# A helical minibinder against a Sphingobacterium M48 metallopeptidase

The binder covers a long surface on an M48 family metallopeptidase from Sphingobacterium, possibly one domain of the full protein. Tyrosine-rich strands form the middle, with a helix on one side and an acidic helix end and hydrophobic loop on the other.

Target sequence: MIIEVDGSTYNIVIQSSSKAIAIGAYKNQMIHLHVPYTVPTAELYAYIRANSRLIKNYITQINSEKEISSFQIFDTTFPLVIKSQIPIPYLYQDRIYASAYPTHKKAIDNLQLSLLLQQLTLQISAWEEHLDILLFEIKTRKLKTNYFTICTRNKRITFSSDLIQKSIGFISFICGEAVMCLAHTDAQERPRLLDKFVKDWKQYKKIVSYEREYTD

Starting binder: LEELLLKFFGKEAQNLVKRIEWTIEYAVAVIGQIIEEAKIAEKLSGGDGAEAIREQSREAVDDEFEEARREVLRRLRAIEELQEDEEEEDEED

Computed backbone of the complex, before any changes:
């Protein structure tokens, strides 16, 4: 059950074995509360209001006590959390983790491309499993008219760096299209796979179609 | 000498090794994040809530580890197959 209180979103996880309301997790920009099934809705709201400082402290601790910046990528603004001694920057549960704040244009561009390549790698790995194929290389480059190009001989897909401006759902659609193209997936099978693995994919296809009509 | 070292790993195998390295780095980072957040939640929840958090975090860690293991093994197998094919070509007259 999802509720909103004072601008914060909660996922209520009902638990039969617990006797007390507890903070379970913070993920997908939601605070997961473990709530006994015997707790009335009014008592749940009273708990949230009475414990607002405890809940805020939890979120602050998991996001670091340092000031939280924001970072624009994938048509979204994410919290940017500074975390030392990480080998690569990464996006996890709607938060970006990096070793340093990007302070100038080149640093911002480098972080955006690093996060794009990671998102593409995650999405491509999922599609490789769905189709039982394996790519040798994933690259990004500025492309003018397409979101990807394929080199079948080298089993490589090159994606447009403009995808940093598109939602993760749109990127998932583009990855599916690219892998199915490389795999020569039958035209009748492609909608079935997209229905299974890409939520609301038809809207993304319409966007691509509109872009092609207006790029002359 | 440098050319001989480069021939130990073809470009395809080198690219697959890079993907393996990325997979491991990402999995280590995410698993570490899951464990850290679970410890904070345990400390703040206490009692019966803490046990549920431990079980949920163990399941999440196991899922991430298993996914990474599958991805690594697929690519190691592909590297092995590439090297076997290269060996067979070298043994032909």
């Amino acid at each position: 059950m999802i509720i909103e209180v004072d601008g914060s979103t909660y996922n209520i996880v009902i638990q039969s074995s617990s006797k007390a309301i507890a903070i379970g997790a913070y993920k997908n920009q939601m605070i997961h509360l473990h709530v006994p099934y015997t707790v009335p809705t009014a008592e749940l709201y009273a708990y949230i209001r009475a414990n607002s400082r405890l809940i805020k402290n939890y979120i602050t601790q998991i996001n670091s006590e340092k000031e939280i910046s924001s970072f624009q990528i994938f048509d979204t603004t994410f919290p940017l959390v500074i975390k030392s001694q990480i080998p690569i920057p990464y996006l996890y549960q709607d938060r970006i983790y990096a070793s340093a704040y990007p302070t100038h244009k080149k640093a911002i561009d480098n972080l955006q491309l690093s996060l794009l390549l990671q998102q593409l790698t995650l999405q491509i790995s999922a599609w490789e499993e769905h189709l039982d194929i394996l790519l040798f290389e994933i690259k990004t480059r500025k492309l003018k008219t397409n979101y990807f190009t394929i080199c079948t001989r080298n089993k490589r897909i090159t994606f447009s760096s403009d995808l940093i401006q598109k939602s993760i759902g749109f990127i998932s659609f583009i990855c599916g299209e690219a892998v199915m193209c490389l795999a020569h997936t039958d035209a009748q099978e492609r909608p079935r796979l997209l229905d299974k693995f890409v939520k609301d994919w038809k809207q993304y296809k319409k966007i691509v179609s509109y872009e092609r009509e207006y790029t002359d | 000498l440098e050319e001989l070292l480069l021939k130990f790993f073809g470009k395809e195998a080198q690219n697959l090794v890079k993907r393996i390295e990325w997979t491991i780095e990402y999995a280590v980072a995410v698993i570490g994040q899951i464990i850290e957040e679970a410890k904070i939640a345990e400390k703040l929840s206490g009692g019966d809530g803490a046990e549920a958090i431990r079980e949920q975090s163990r399941e999440a860690v196991d899922d991430e580890f298993e996914e990474a293991r599958r991805e690594v093994l697929r690519r190691l197998r592909a590297i092995e197959e590439l090297q076997e094919d290269e060996e067979e070509e070298d043994e032909e007259d």

The 93-residue binder meets this surface with its second and third helices. All structures and binding outcomes here are predictions, with no affinity measurements behind them. Each design is compared with the parent, the best design so far. Mutations are always in the binder, and the residues they contact are the target's.

## The central tyrosines and their flanks

Design 1 changes leucine 16 to tryptophan, glutamate 37 to arginine and isoleucine 53 to glycine. The leucine packs against Leu134 and Phe136, the glutamate touches Ile62 and pairs with Arg95, and the isoleucine grazes Ile23. Predicted affinity is much lower. No reliable binding arrangement emerges, leaving crowding, charge reversal and helix destabilization all possible.

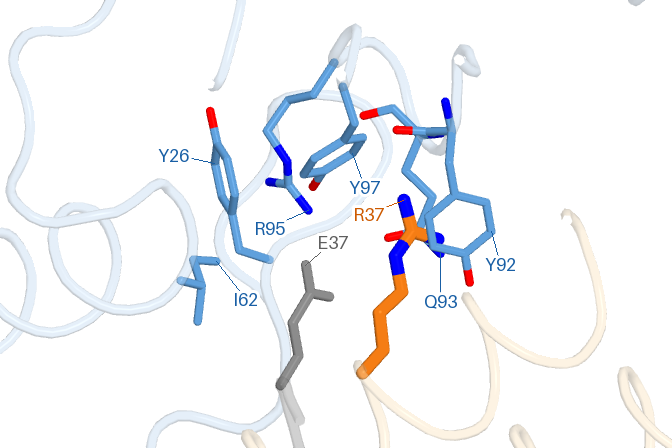
Glutamate 37 to arginine, overlaid on the parent's pose near target Ile62, Tyr92 and Arg95, with the old side chain gray, the new orange and target residues blue. In every panel, a dashed line is a polar contact in that particular model; the description keeps to bonds found in a majority of the models.

Design 2 combines glutamine 33 to methionine, isoleucine 34 to valine and isoleucine 53 to arginine. The glutamine hydrogen-bonds to Lys83, Tyr90 and Tyr97; the isoleucines touch Tyr92 and, faintly, Ile23, respectively. A weaker binder is expected. Valine keeps its contact and arginine bonds to the Ile23 backbone, but methionine only rests against Tyr92 and Tyr97, so lost hydrogen bonding is a plausible cause.

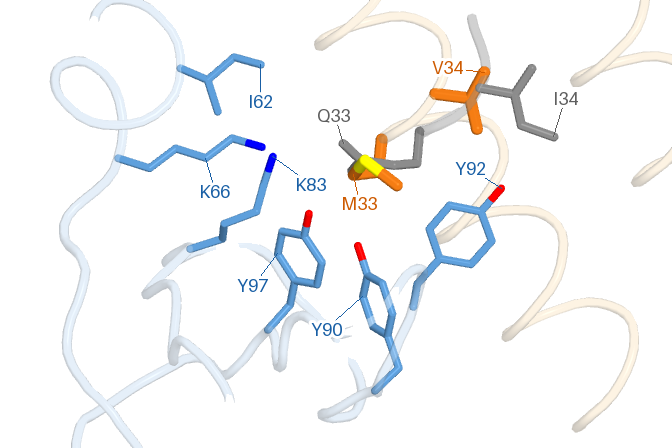
Glutamine 33 to methionine and isoleucine 34 to valine, beside target Lys83, Tyr90, Tyr92 and Tyr97.

Design 3 takes glutamine 33 to aspartate, glutamate 36 to methionine and arginine 75 to glutamate. Besides the glutamine's network, this involves the glutamate's salt bridge to Lys83 and the arginine's to Glu128. Predicted affinity falls sharply. Aspartate pairs with Lys83 but loses the Tyr97 hydrogen bond, methionine finds no lasting partner, and the new glutamate may be repelled by Glu128.

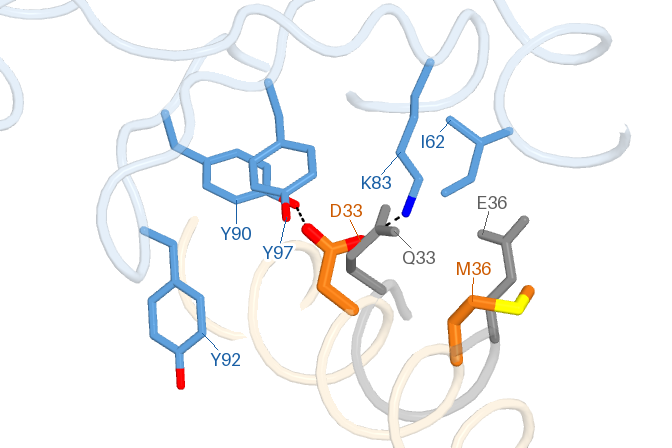
Glutamine 33 to aspartate and glutamate 36 to methionine, near target Lys83, Tyr90 and Tyr97.

In design 4, the mutations are valine 30 to alanine, isoleucine 34 to leucine and arginine 70 to phenylalanine. The first two positions lie against Tyr92, and the arginine pairs with Glu129. This is expected to be a much weaker binder. Both Tyr92 contacts persist, but phenylalanine has no steady partner and binder Trp22 leaves Thr121 and Leu122. Either loss could contribute.

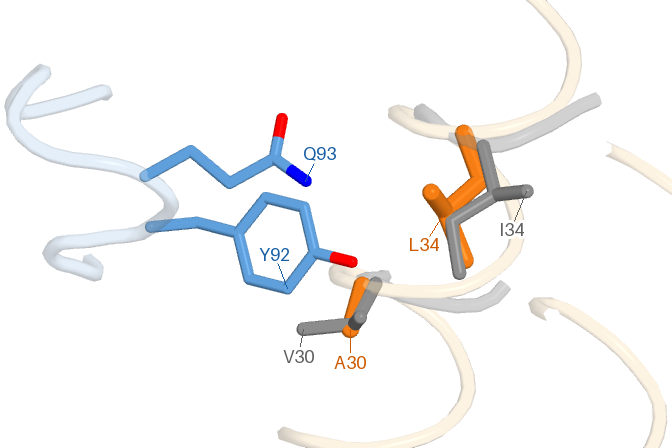
Valine 30 to alanine and isoleucine 34 to leucine, by target Tyr92 and Gln93.

Design 5 carries leucine 16 to proline, isoleucine 34 to arginine and isoleucine 53 to tryptophan, at positions touching Leu134 and Phe136, Tyr92, and marginally Ile23, respectively. Predicted affinity is far lower. The binder shifts: proline retains only Phe136, arginine hydrogen-bonds to Tyr92, and tryptophan brushes Tyr47. Proline may distort the helix, though its effect is not isolated.

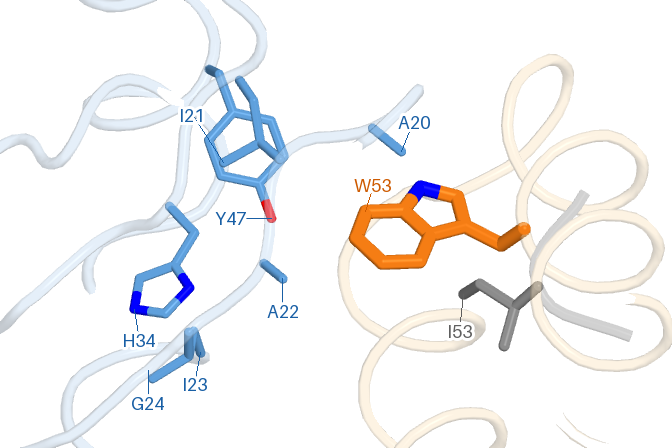
Isoleucine 53 to tryptophan, near target Ala22, Ile23 and Tyr47.

Design 6 makes valine 30 to alanine, glutamine 33 to arginine and glycine 49 to serine. The valine covers Tyr92, the glutamine holds its polar network, and the glycine skims Ala22. The design is expected to bind more weakly. Alanine still meets Tyr92, and serine bonds to the Ile21 backbone. Arginine reaches Glu65 and Tyr97, but replacing the Lys83 and Tyr90 hydrogen bonds with a positive charge near Lys83 probably costs more.

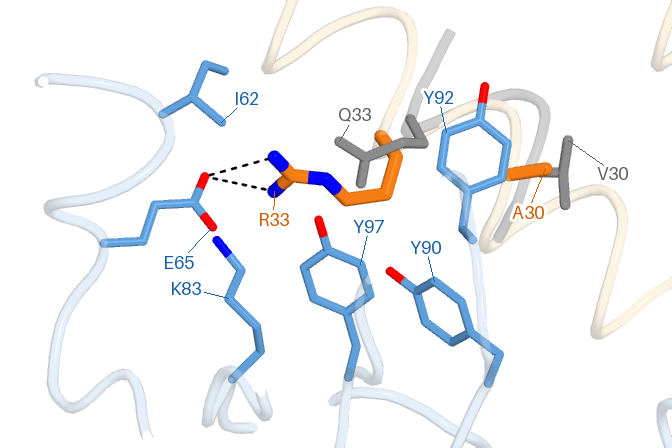
Glutamine 33 to arginine and valine 30 to alanine, among target Glu65, Lys83, Tyr92 and Tyr97.

Design 7 joins glutamate 12 to serine, glutamine 33 to methionine and glutamate 37 to glutamine. Position 12 lies against Phe136, while the others engage the tyrosine patch and Arg95. Predicted affinity is lower. Serine keeps Phe136, methionine again packs without hydrogen bonding, and the new glutamine forgoes the salt bridge. The result adds to the suspicion that position 33 needs its amide.

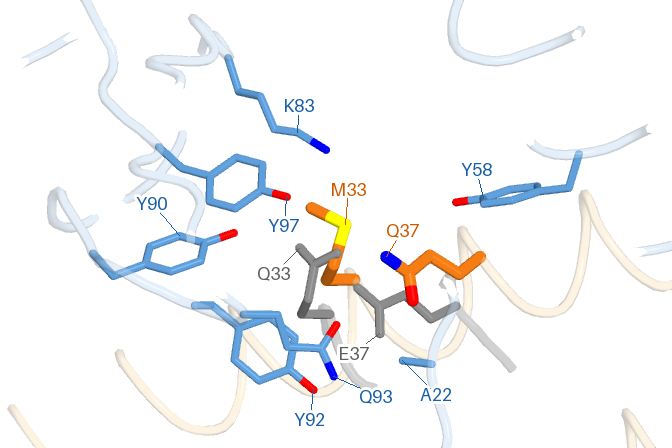
Glutamine 33 to methionine and glutamate 37 to glutamine, near target Tyr58, Lys83, Gln93 and Tyr97.

## The Ile133 loop and the outer contacts

Design 8 changes glutamate 25 to leucine, isoleucine 40 to glutamate and arginine 74 to lysine. The glutamate lies on Pro87 and Ile88, and the isoleucine on Tyr58, Gln61 and Ile62; the arginine touches Glu128 and hydrogen-bonds to the Ile133 backbone. Predicted affinity is essentially unchanged. Leucine keeps the same partners and lysine preserves the backbone bond. Position 40 loses most of its packing, suggesting that it contributes little.

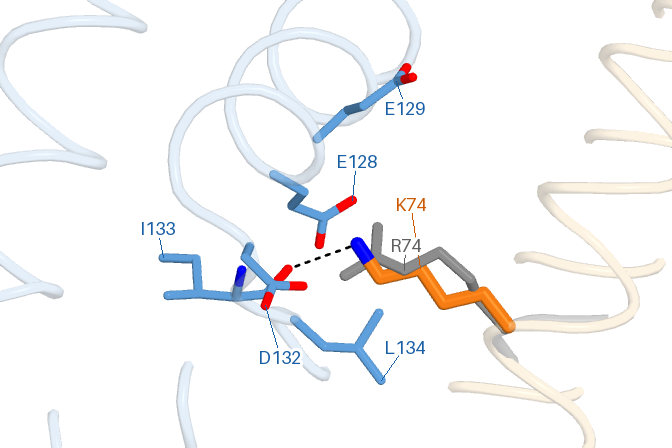
Arginine 74 to lysine, beside target Glu128, Ile133 and Leu134.

Design 9 has leucine 16 to phenylalanine, glutamate 36 to aspartate and arginine 74 to asparagine, at positions engaging Leu134 and Phe136, Lys83, and the Ile133 backbone, respectively. A much weaker binder is predicted. Aspartate keeps its salt bridge, but phenylalanine loses Leu134, the short asparagine misses Ile133, and binder Arg19 releases the Leu135 backbone. A poorer overall grip on this loop seems likely.

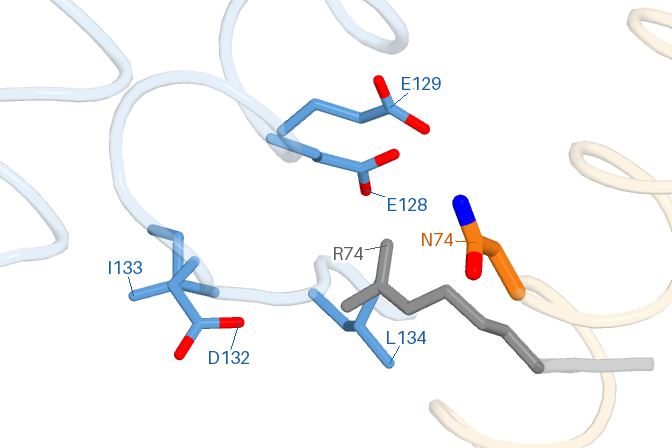
Arginine 74 to asparagine, with target Glu128, Ile133 and Leu134.

Design 10 brings glutamate 37 to arginine, alanine 52 to glutamine and arginine 74 to methionine. The alanine has no lasting contact; the others bind Arg95 and the Ile133 backbone. Predicted affinity drops. The new arginine finds Glu65, Gln93 and Tyr97, and glutamine grazes Asn51. Methionine touches Leu134 but cannot donate the hydrogen bond to Ile133, which may outweigh those gains.

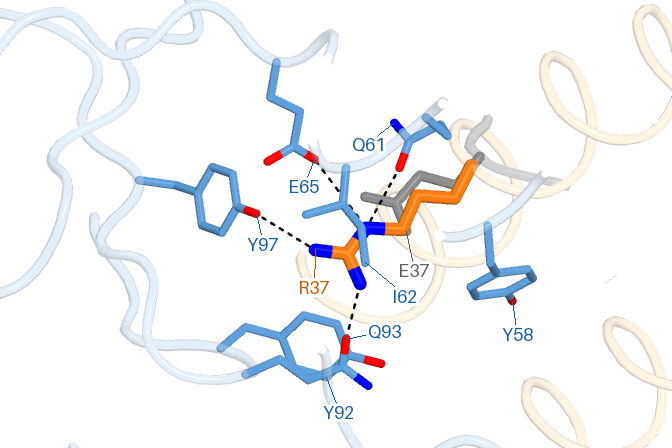
Glutamate 37 to arginine, with the parent overlaid on the new pose, near target Glu65, Gln93 and Tyr97.

## The helix face from Gln118 to Glu129

Design 11 combines tryptophan 22 to phenylalanine, alanine 29 to leucine and glutamate 71 to histidine. The tryptophan spans Ile88, Gln118, Thr121 and Leu122, the alanine touches Tyr90, and the glutamate sits near the like-charged Glu128 and Glu129. Predicted affinity is higher, and this design becomes the parent. Phenylalanine gives up only Ile88, which leucine now covers along with Ile86 and Tyr90. Histidine rests against Ser125 and Glu129. Fuller hydrophobic packing and relieved repulsion could both help.

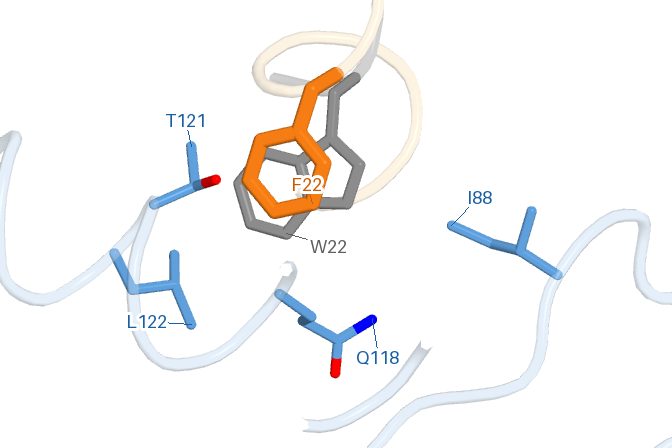
Tryptophan 22 to phenylalanine, among target Ile88, Gln118, Thr121 and Leu122.

Design 12 makes tyrosine 26 to histidine, isoleucine 40 to glutamate and arginine 74 to lysine. In the new parent, the tyrosine bonds to the Leu91 backbone and touches Gln118 and Leu122, the isoleucine meets Gln61, and the arginine binds Asp132 and Ile133. Binding is expected to stay about level, and the parent stands. Histidine retains only Leu122 and glutamate just brushes Tyr58. Lysine again holds the Ile133 backbone, apparently the more important of the arginine's partners.

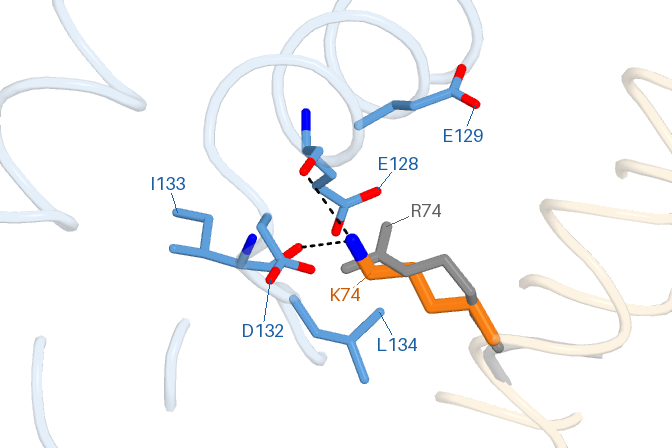
Arginine 74 to lysine, near target Glu128, Asp132 and Ile133.

Design 13 introduces threonine 23 to tryptophan, arginine 75 to tyrosine and glutamate 88 to alanine. Only the arginine has steady contacts, pairing with Glu128 and touching Leu134. This is expected to be a stronger binder, and it becomes the parent. Tryptophan covers Leu122 and hydrogen-bonds to Ser125; tyrosine keeps Leu134 and bonds to Ser125 and Glu128. Alanine stays out of contact. The polar aromatics probably suit this mixed surface, though their contributions cannot be separated.

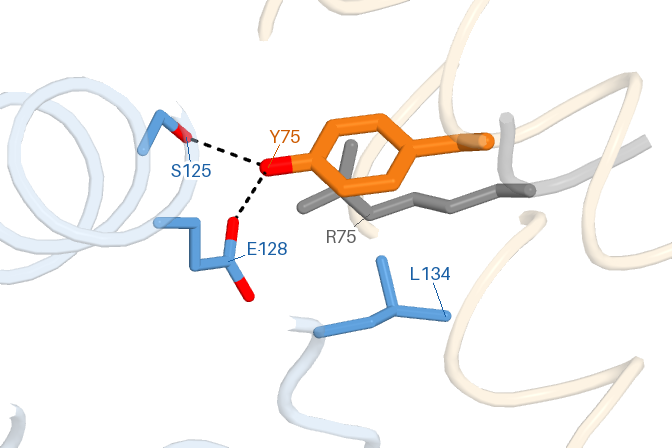
Arginine 75 to tyrosine, against target Ser125, Glu128 and Leu134.

## The edges of the interface

Design 14 changes asparagine 15 to phenylalanine, glutamate 37 to aspartate and lysine 39 to glutamate. The asparagine lies on Phe136 and Glu137, the glutamate meets Ile62 and Arg95, and the lysine has no steady partner. Predicted affinity hardly moves. Phenylalanine keeps the same neighbors and position 39 stays free. Aspartate remains negative but loses Arg95, so that salt bridge appears dispensable.

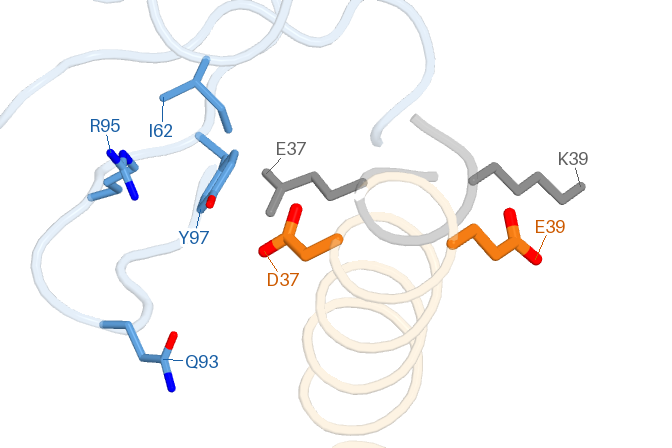
Glutamate 37 to aspartate and lysine 39 to glutamate, with target Ile62, Arg95 and Tyr97.

Design 15 carries alanine 41 to glutamate, glutamine 56 to lysine and histidine 71 to phenylalanine. These positions contact Tyr58, His34, and Ser125 with Glu129, respectively. Similar binding is predicted. The first two lose their contacts, while phenylalanine keeps the histidine's and adds Ala126. Either the losses are minor or the extra packing offsets them.

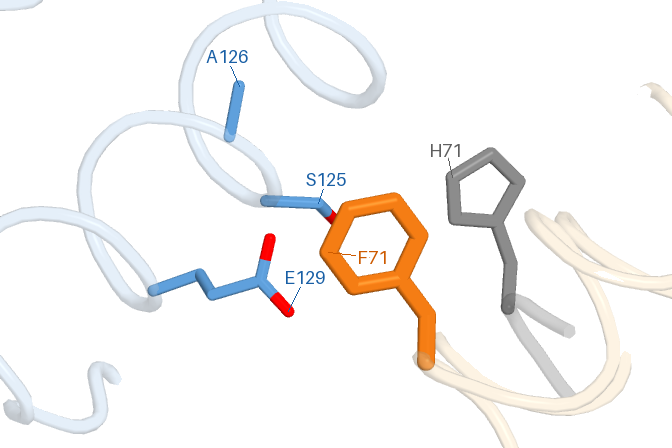
Histidine 71 to phenylalanine, over target Ser125, Ala126 and Glu129.

Design 16 combines asparagine 15 to phenylalanine, glutamate 66 to alanine and glutamate 89 to valine. Only the asparagine has steady contacts, with Phe136 and Glu137. Predicted affinity stays about the same. The ring finds no new partner, and alanine and valine remain uninvolved. As in design 14, binder Arg19 loses hydrogen bonds to Ser125 and the Leu135 backbone, perhaps canceling any packing benefit.

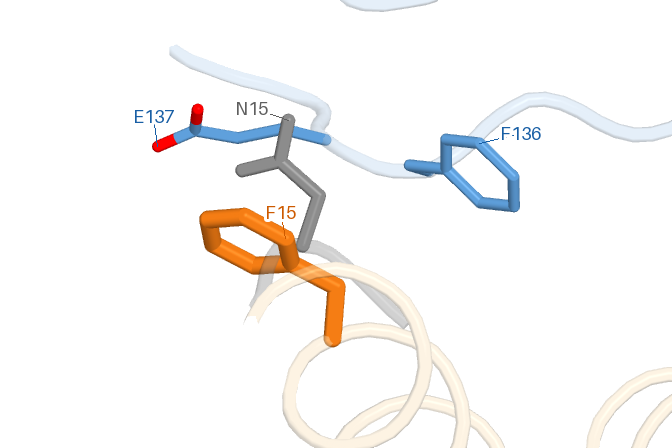
Asparagine 15 to phenylalanine, beside target Phe136 and Glu137.

## What this surface asks of a binder

Design 13, which includes the mutations of design 11, is the best overall. Its interface is modelled confidently, and its predicted affinity is higher than the starting binder's.

Final binder: LEELLLKFFGKEAQNLVKRIEFWIEYAVLVIGQIIEEAKIAEKLSGGDGAEAIREQSREAVDDEFEEARRHVLRYLRAIEELQEDEEAEDEED

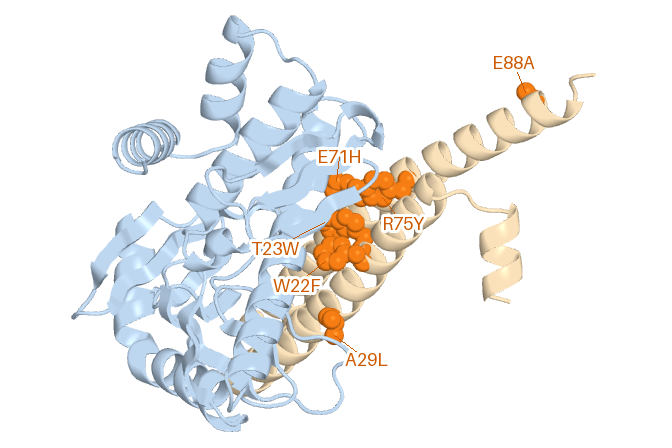
The final complex, with the target pale blue, the binder pale orange and side chains that differ from the start as orange spheres.

Because mutations came in groups, preferences at single positions remain inferences. Along the binder's second helix, the predictions favor leucine at 16 against target Leu134 and Phe136, aromatics at 22 and 23 over Leu122, leucine at 29 by Ile86 and Ile88, and glutamine at 33 bonding to Lys83, Tyr90 and Tyr97. Binder Val30 and Ile34 on target Tyr92, and Arg19 and Arg70 facing target Glu128 and Glu129, are worth keeping, although Arg19 is never varied.

On the third helix, they favor histidine or phenylalanine at 71, arginine or lysine at 74 to reach the target's Ile133 backbone, and tyrosine at 75. Binder positions 15, 25, 26, 40, 41 and 56 appear more tolerant.

The predictions argue against aromatics or proline at binder position 16, replacing the glutamine at 33, losing the negative charge at 37, short or nonpolar side chains at 74, and acidic residues at 71 or 75, where they face the target's Glu128 and Glu129.